# Nanobody mutations against PqqD

The target is coenzyme PQQ synthesis protein D (PqqD) from Desulfobacterales: MSNSIIKQEINDELMLYQTGREMVHVLNPTARLIYDLYQQGYNTDQITDSMEQTFDIQCTQDLKNDISECIAQLKENQVIL

The starting nanobody, numbered sequentially along its chain: QVQLVESGGGLVQAGGSLRLSCAASGSVSDIKKSGWYRQAPGKQRELVAAIYKGGILNYADSVKGRFTLSRDNAKNTVYLQMNSLKPEDTAVYYCNVRIEDDYWGQGTQVTVSS

In silico complex, binder last:
Amino acid sequence: MSNSIIKQEINDELMLYQTGREMVHVLNPTARLIYDLYQQGYNTDQITDSMEQTFDIQCTQDLKNDISECIAQLKENQVIL
Amino acid sequence: QVQLVESGGGLVQAGGSLRLSCAASGSVSDIKKSGWYRQAPGKQRELVAAIYKGGILNYADSVKGRFTLSRDNAKNTVYLQMNSLKPEDTAVYYCNVRIEDDYWGQGTQVTVSS
């Protein structure tokens, strides 16, 4: 009841309407990709590989740390488990 | 040590606008989250808007479309543009910056008269 999320795509961003908490989250393209892949069951290494291909960026430990932090932030906001 | 300097609060009529600023100084490397909370008399402190390093931007549903959070990384400053203000927006607004720990400003009063 309080955890329903309504998704809306606007351009390359994803809006998450969290009706039970009266919050709206806007995910930029990077956070959106992490969100989508996490929901599909990808682990951090798999998400990193997808980020490198999608955004033509280099894999570093800093990137892995940034992805882990984004996942932690999504959990803090209760938009993923 | 981190210091937060808030500015831009005040008294405004309903329908008006205000722009809050929060400048962070000191040991401000690697800011992970910054934004604004508010607390009206007799109510709990609530999130208004926050921006995370990782590209997540949060708004309370009641302010989405009226308030815009933005950040100037060169100045380590976060801004809250508040448009179409309502008496219900009356509160003390607190800047929040997270590095390792959460840091809070002293609070700035926003009063919206009808």
């Amino acid at each position: 009841m309080s955890n329903s999320i309504i998704k809306q795509e606007i351009n390359d961003e994803l809006m998450l309407y969290q009706t039970g908490r009266e919050m709206v989250h806007v995910l930029n393209p990077t956070a959106r990709l992490i969100y989508d892949l996490y929901q599909q069951g990808y682990n951090t290494d798999q998400i990193t590989d997808s980020m490198e291909q999608t955004f033509d960026i280099q894999c570093t430990q800093d990137l892995k740390n940034d992805i882990s932090e984004c996942i932690a932030q999504l959990k803090e906001n209760q938009v993923i488990l | 040590q981190v210091q937060l300097v808030e500015s831009g609060g005040g008294l405004v009529q309903a329908g008006g606008s205000l722009r809050l600023s929060c400048a962070a100084s000191g040991s401000v490397s690697d800011i992970k989250k910054s934004g604004w909370y508010r607390q009206a008399p007799g109510k709990q402190r609530e999130l208004v808007a926050a921006i995370y390093k990782g590209g997540i931007l949060n708004y309370a549903d009641s302010v989405k479309g009226r308030f815009t959070l933005s950040r100037d990384n060169a100045k380590n400053t976060v801004y809250l543009q508040m448009n179409s203000l309502k008496p219900e927006d009356t509160a003390v607004y607190y800047c929040n910056v997270r590095i390792e720990d959460d840091y809070w400003g002293q609070g700035t009063q926003v009063t919206v008269s009808s």

All structures and outcomes here are computed predictions, untested by experiment.

## Y52L and I56N

Q: Does pairing Y52L with I56N in CDR2 sacrifice predicted binding strength?

A: Yes, a great deal. In the parent (the best design so far), Y52 rests against the target's Q73 and hydrogen-bonds to N77, while I56 nestles against Q73 and L74. The variant has no reliable pose. It gives up both an aromatic hydrogen-bonding group and a hydrophobic contact, so we cannot blame either mutation alone.

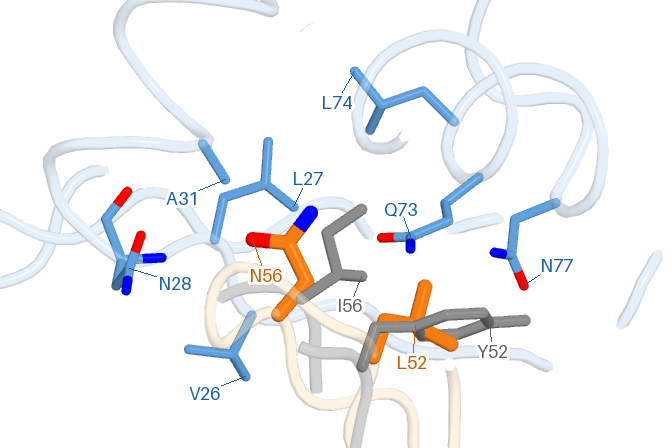
Y52L and I56N overlaid on the parent's pose near Q73, L74 and N77, with old side chains gray, new ones orange and target residues blue. In every panel, a dashed line is a polar contact in that particular model; the text counts only contacts that most of the models share.

## L57M

Q: What does L57M in CDR2 do to predicted affinity?

A: It raises it, and this variant becomes the parent. Either residue pairs its backbone with the target's V26. Next door, the binder's N58 trades a hydrogen bond to the target's H25 for packing against M23 and H25. Flexible methionine may let the segment settle differently, but the contacts give no clear explanation.

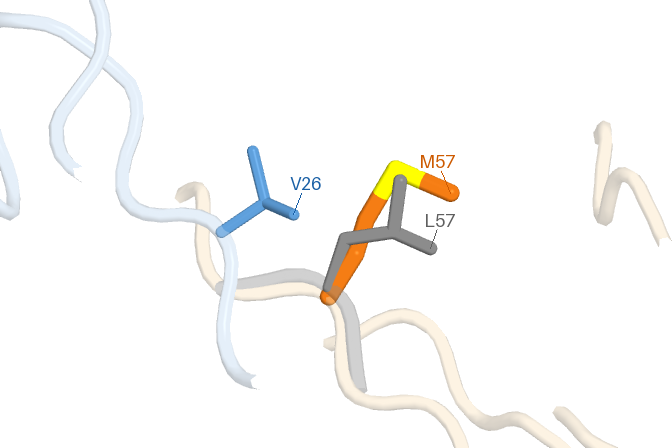
L57M beside the target's V26.

## G55S and N58Y

Q: Would ordering G55S with N58Y, both in CDR2, give us a better predicted binder?

A: No, a far worse one, with no dependable pose. The parent's G55 makes a backbone hydrogen bond to the target's N28, and N58 fits against M23 and H25 while bonding to N77. Serine could restrict the loop and tyrosine could crowd the interface; this pair cannot separate the two.

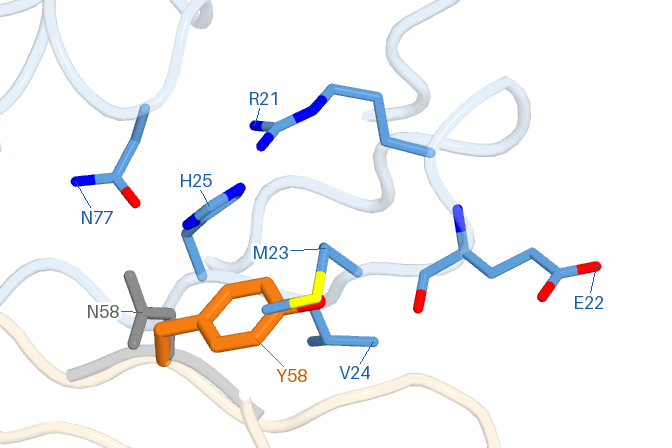
N58Y overlaid on the parent's pose near the target's M23, H25 and N77.

## G54A

Q: How does predicted binding shift, if at all, with G54A in CDR2?

A: It hardly shifts, so we keep the parent. Glycine only grazes the target's N28, T30, A31, C70 and Q73. Alanine sets a methyl against C70, which apparently fits but adds little.

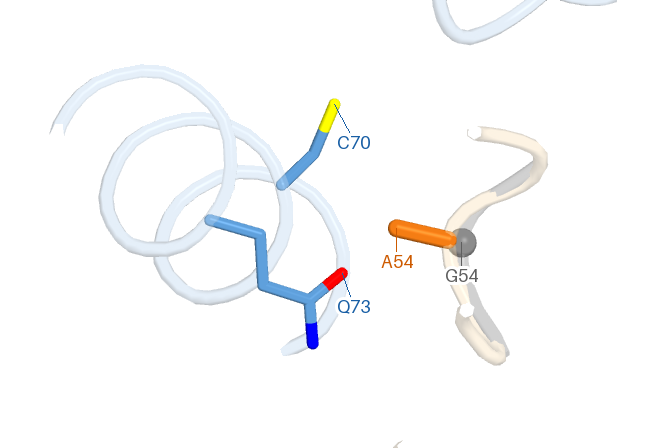
G54A with the target's C70 and Q73.

## G54R

Q: Is G54R likely to hurt the interaction?

A: Yes, it is predicted to hurt badly. Where glycine made only glancing contact, arginine lies along the target's D66, E69 and Q73 and forms salt bridges with both acids. The binder's N58 also loses its packing against the target's M23, despite small gains nearby. Since alanine is tolerated, bulk in this tight spot may cost more than the charge pairs repay.

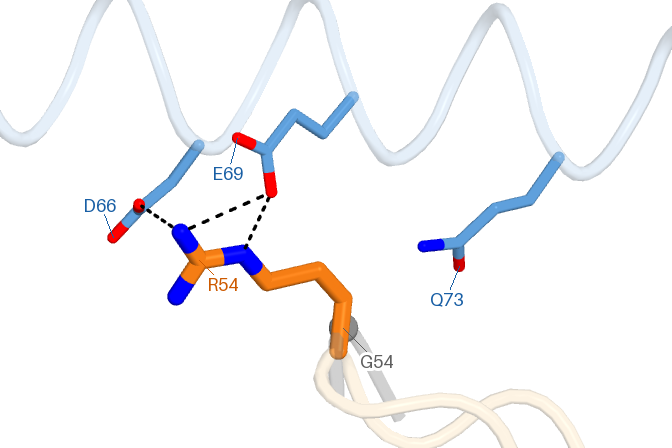
G54R with the target's D66, E69 and Q73.

## Y59W

Q: Does Y59W in CDR2 leave the target bound more firmly in the model?

A: Yes, more firmly, and we carry it forward. Tryptophan keeps tyrosine's backbone hydrogen bond to the target's V24 and also leans on V26. Its larger ring plausibly covers more of this strand's hydrophobic face.

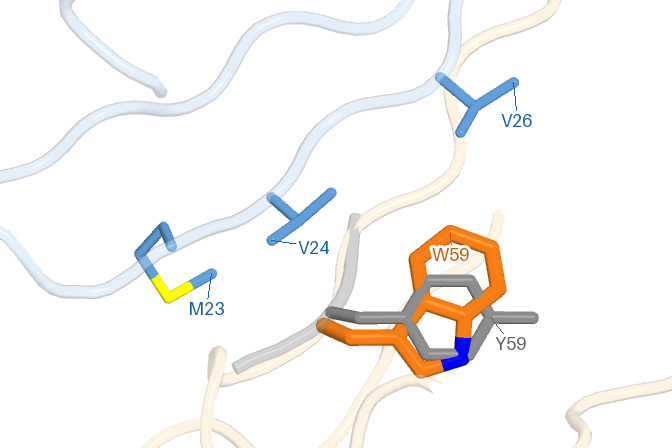
Y59W beside the target's M23, V24 and V26.

## S29F

Q: Does S29F in CDR1 sacrifice predicted binding strength?

A: No, strength is preserved, and the parent stays. Neither serine nor phenylalanine touches the target consistently, so the added ring seems to have nothing to grip.

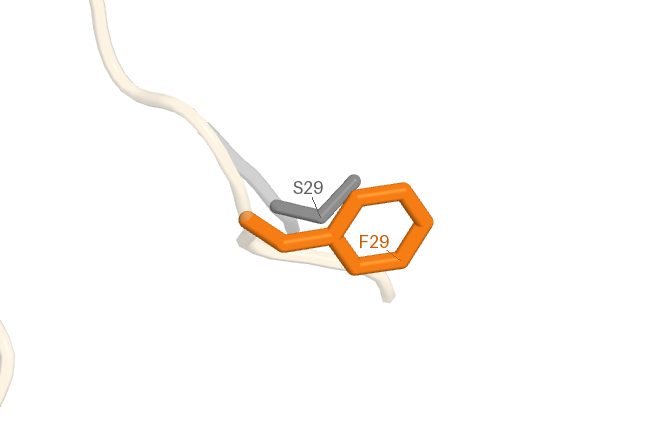
S29F, with no target residue close enough to draw.

## R98W

Q: What does R98W in CDR3 do to predicted affinity?

A: It lowers it sharply. Arginine forms a salt bridge with the target's E76, whereas neutral tryptophan finds no lasting partner. The binder's D61 also loses its packing against the target's V24. The missing charge, the bulky ring or both could be responsible.

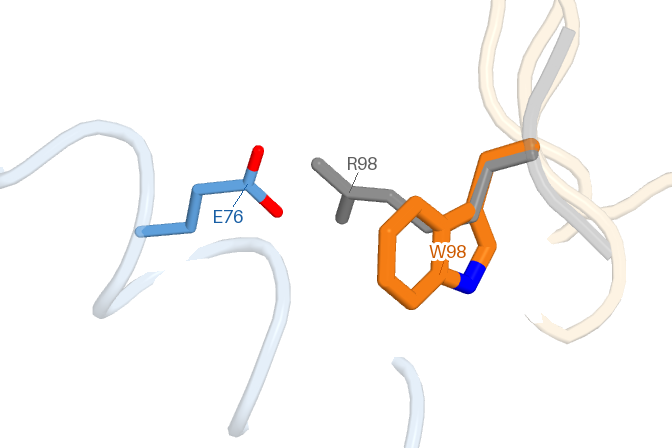
R98W near the target's E76.

## K53T and N58S

Q: Would ordering K53T with N58S, both in CDR2, give us a better predicted binder?

A: Yes, and it becomes the parent. K53 only brushes the target's D66, but threonine hydrogen-bonds to Q73. Serine at 58 gives up asparagine's packing against M23 and H25, and bonds to both H25 and N77. The binder's K32 gains a backbone hydrogen bond to the target's Q73, while Y52 loses a hydrogen bond to E76. Short hydroxyl side chains seem to suit this polar surface, though we cannot divide the credit.

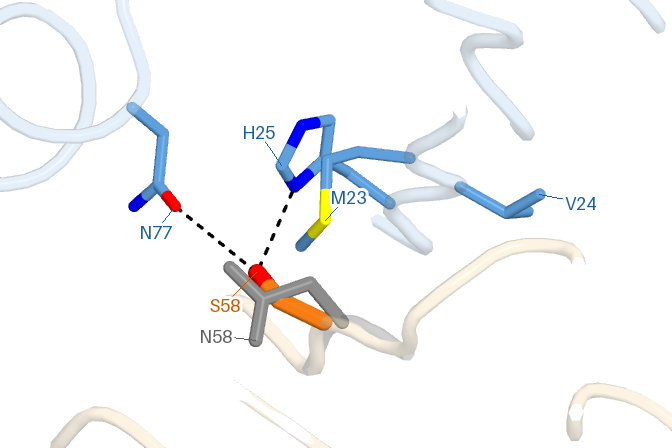
N58S among the target's M23, V24, H25 and N77.

## Y52D

Q: How does predicted binding shift with Y52D?

A: It shifts downward. Tyrosine lies against the target's Q73 and N77 and bonds to N77; aspartate reaches only Q73. The binder's K32 and T53 also lose their hydrogen bonds to Q73, and K32 its packing against E69. The ring may brace these neighbors.

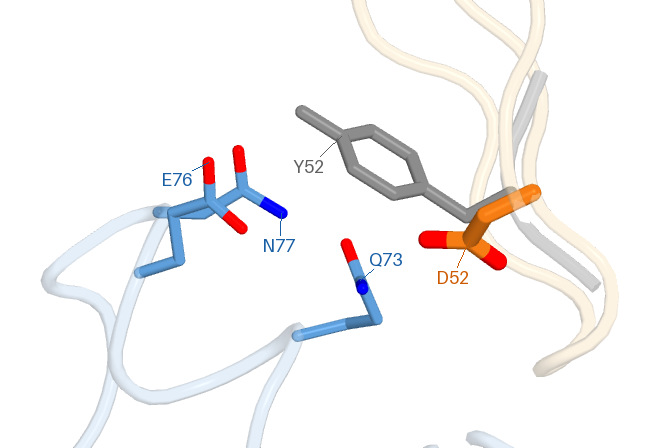
Y52D with the target's Q73, E76 and N77.

## M57L

Q: Is going back to leucine with M57L likely to hurt the interaction?

A: No, the predicted interaction stays about the same, and we keep methionine. The backbone bond to the target's V26 survives, although the binder's W59 no longer rests on that valine. Methionine's earlier advantage may depend on the surrounding sequence.

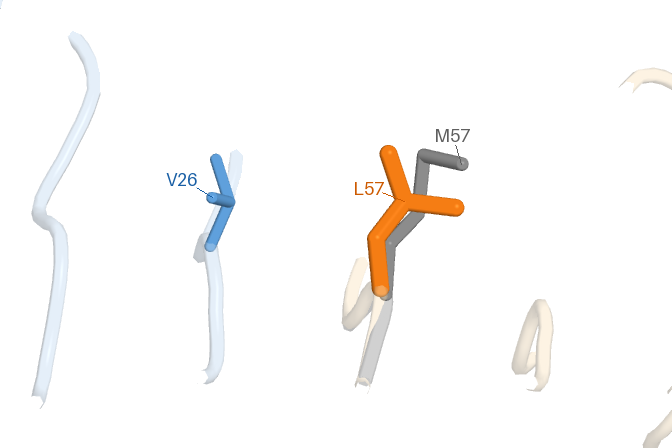
M57L beside the target's V26.

## R98K

Q: Does R98K leave the target bound more firmly in the model?

A: No, about as firmly, so arginine stays. Lysine keeps the salt bridge to the target's E76. Set beside tryptophan, this suggests that the position needs a flexible, positive side chain, and either will serve.

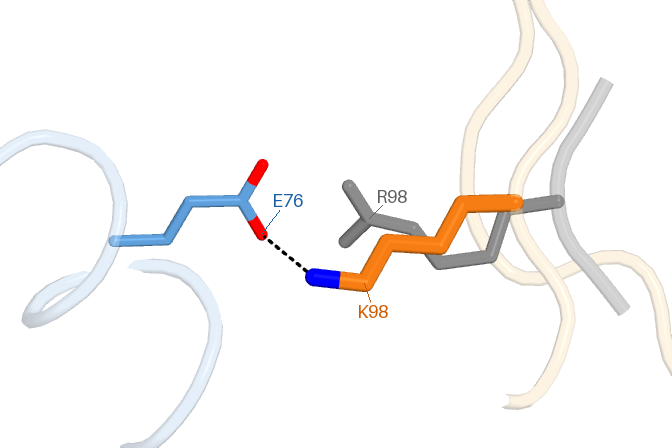
R98K with the target's E76.

## Y52S

Q: Does Y52S sacrifice predicted binding strength?

A: Yes, it does. Serine touches the target's Q73 but loses tyrosine's contacts with N77. Hydrogen bonds from the binder's T53 and G54 to Q73, and from S58 to N77, disappear too. Neutral serine suffers as aspartate does, which points to the missing ring and reach more than to charge.

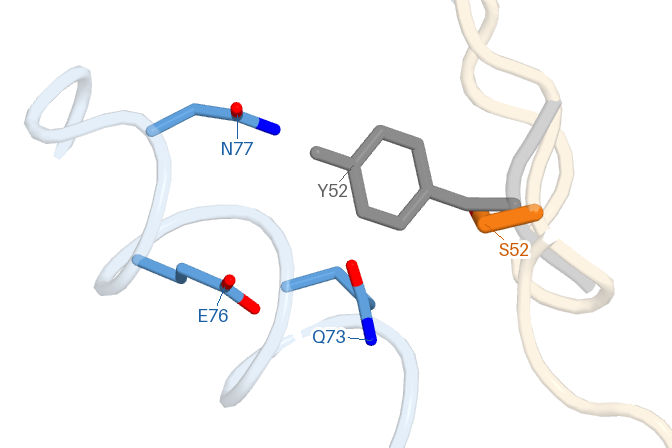
Y52S with the target's Q73, E76 and N77.

## G55N

Q: What does G55N do to predicted affinity?

A: It lowers it. Asparagine retains glycine's backbone bond to the target's N28 and adds packing and another hydrogen bond there, so the contacts do not explain the drop. Perhaps the loop needs glycine's backbone freedom, which would also fit the earlier variant containing G55S.

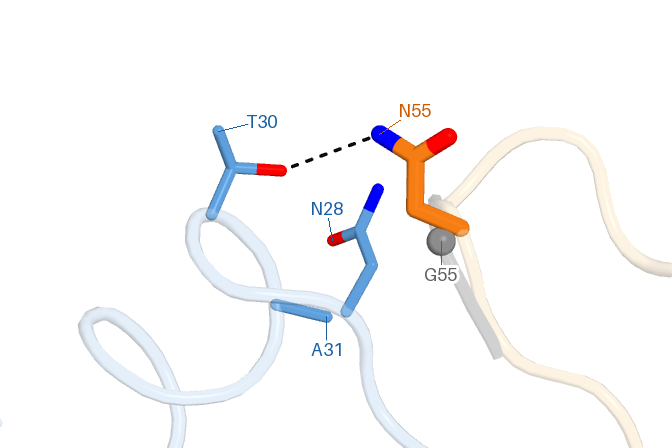
G55N near the target's N28, T30 and A31.

## K32D

Q: Would ordering K32D in CDR1 give us a better predicted binder?

A: No, an equivalent one, and the parent stays. Lysine lies against the target's E69, forms a salt bridge with it and makes a backbone hydrogen bond to Q73. Aspartate loses all this and puts like charges together, while the binder's T53 gains a hydrogen bond to E69. That bond may compensate, or the salt bridge may simply be worth little.

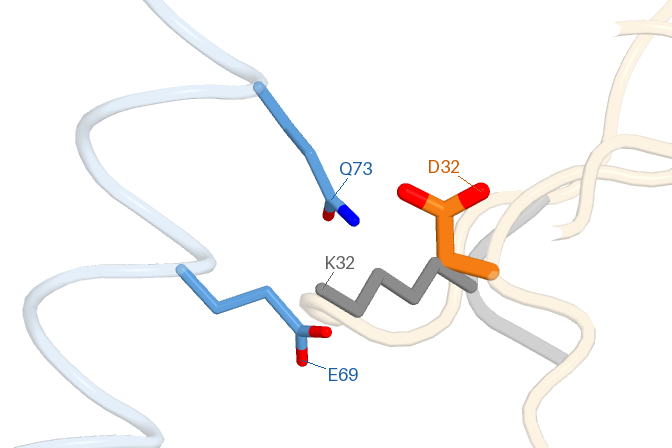
K32D with the target's E69 and Q73.

## S58Y

Q: How does predicted binding shift with S58Y?

A: It shifts far downward. Serine bonds to the target's H25 and N77, but with tyrosine no trustworthy pose emerges. Since asparagine and serine both fit, the ring is probably too large. It could by itself account for the earlier result with G55S and N58Y.

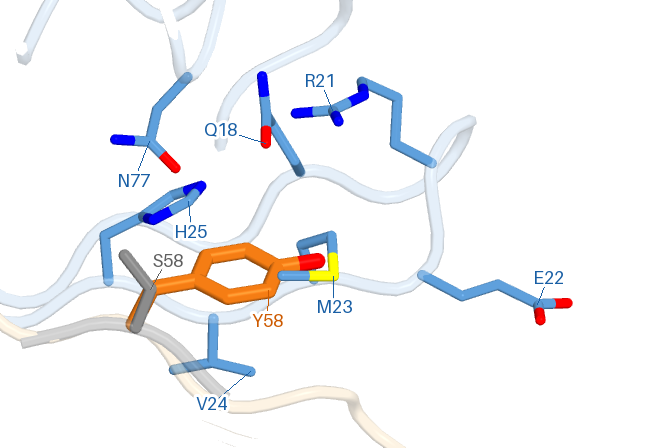
S58Y overlaid on the parent's pose near the target's M23, H25 and N77.

## I56Y

Q: Is I56Y likely to hurt the interaction?

A: Yes, severely, the model predicts. Like isoleucine, tyrosine sits against the target's Q73 and L74, and it also reaches H25 and L27 and bonds to N77 and the Q73 backbone. Elsewhere, however, the binder loses K33's salt bridge to E76, Y52's packing against N77 and T53's bond to Q73. The ring may wedge into a space sized for isoleucine and displace its neighbors.

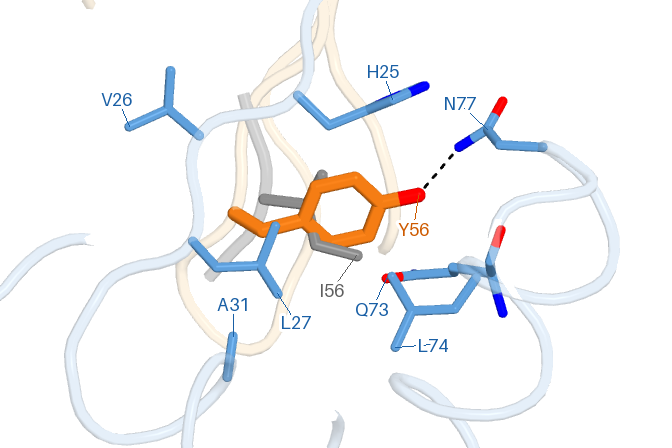
I56Y among the target's H25, L27, Q73, L74 and N77.

## W59Y

Q: Does going back to tyrosine with W59Y leave the target bound more firmly in the model?

A: No, about as firmly, and we keep tryptophan. The backbone bond to the target's V24 remains, while the packing against V26 goes. That packing seems to matter less in this parent than tryptophan's earlier gain suggested.

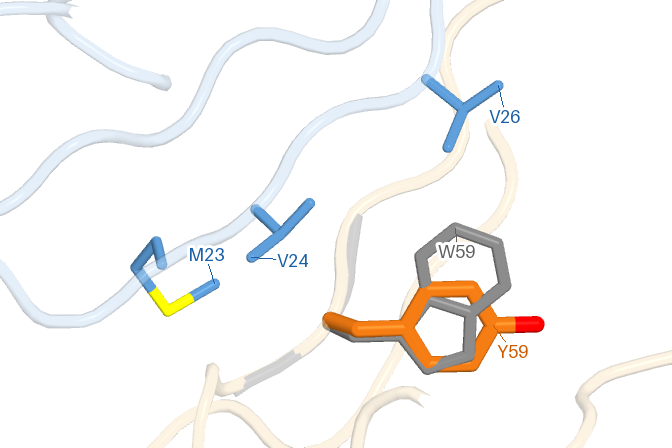
W59Y beside the target's M23, V24 and V26.

## The final design

The best design carries K53T, L57M, N58S and Y59W. It has a confidently modelled interface and is predicted to bind far better than the start.

Its sequence: QVQLVESGGGLVQAGGSLRLSCAASGSVSDIKKSGWYRQAPGKQRELVAAIYTGGIMSWADSVKGRFTLSRDNAKNTVYLQMNSLKPEDTAVYYCNVRIEDDYWGQGTQVTVSS

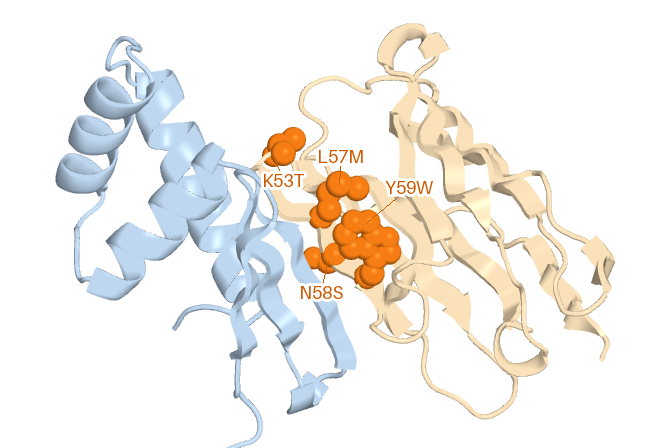
The final complex, target pale blue and binder pale orange, with side chains that differ from the start as orange spheres.

## What PqqD wants from a binder

The predictions favor an interface carried by CDR2. The backbones of binder residues 55, 57, 59 and framework residue 61 pair with the target's N28, V26, V24 and E22. Along this edge, methionine or leucine serves at 57 and tryptophan or tyrosine at 59, with the first of each helping only in earlier parents.

Against the target's helix bearing Q73, L74 and N77, they favor tyrosine at binder position 52, compact hydrophobic isoleucine at 56, and the short polar pair T53 and S58. Position 55 prefers glycine, and 54 accepts glycine or alanine. Arginine or lysine at 98 should face the target's E76, whereas the charge at binder position 32 and the ring tried at 29 matter little.

The predictions argue against shrinking 52, adding a side chain at 55, placing tryptophan at 98, or putting bulk at 54, 56 or 58. A side chain can gain contacts of its own and still leave the whole design worse.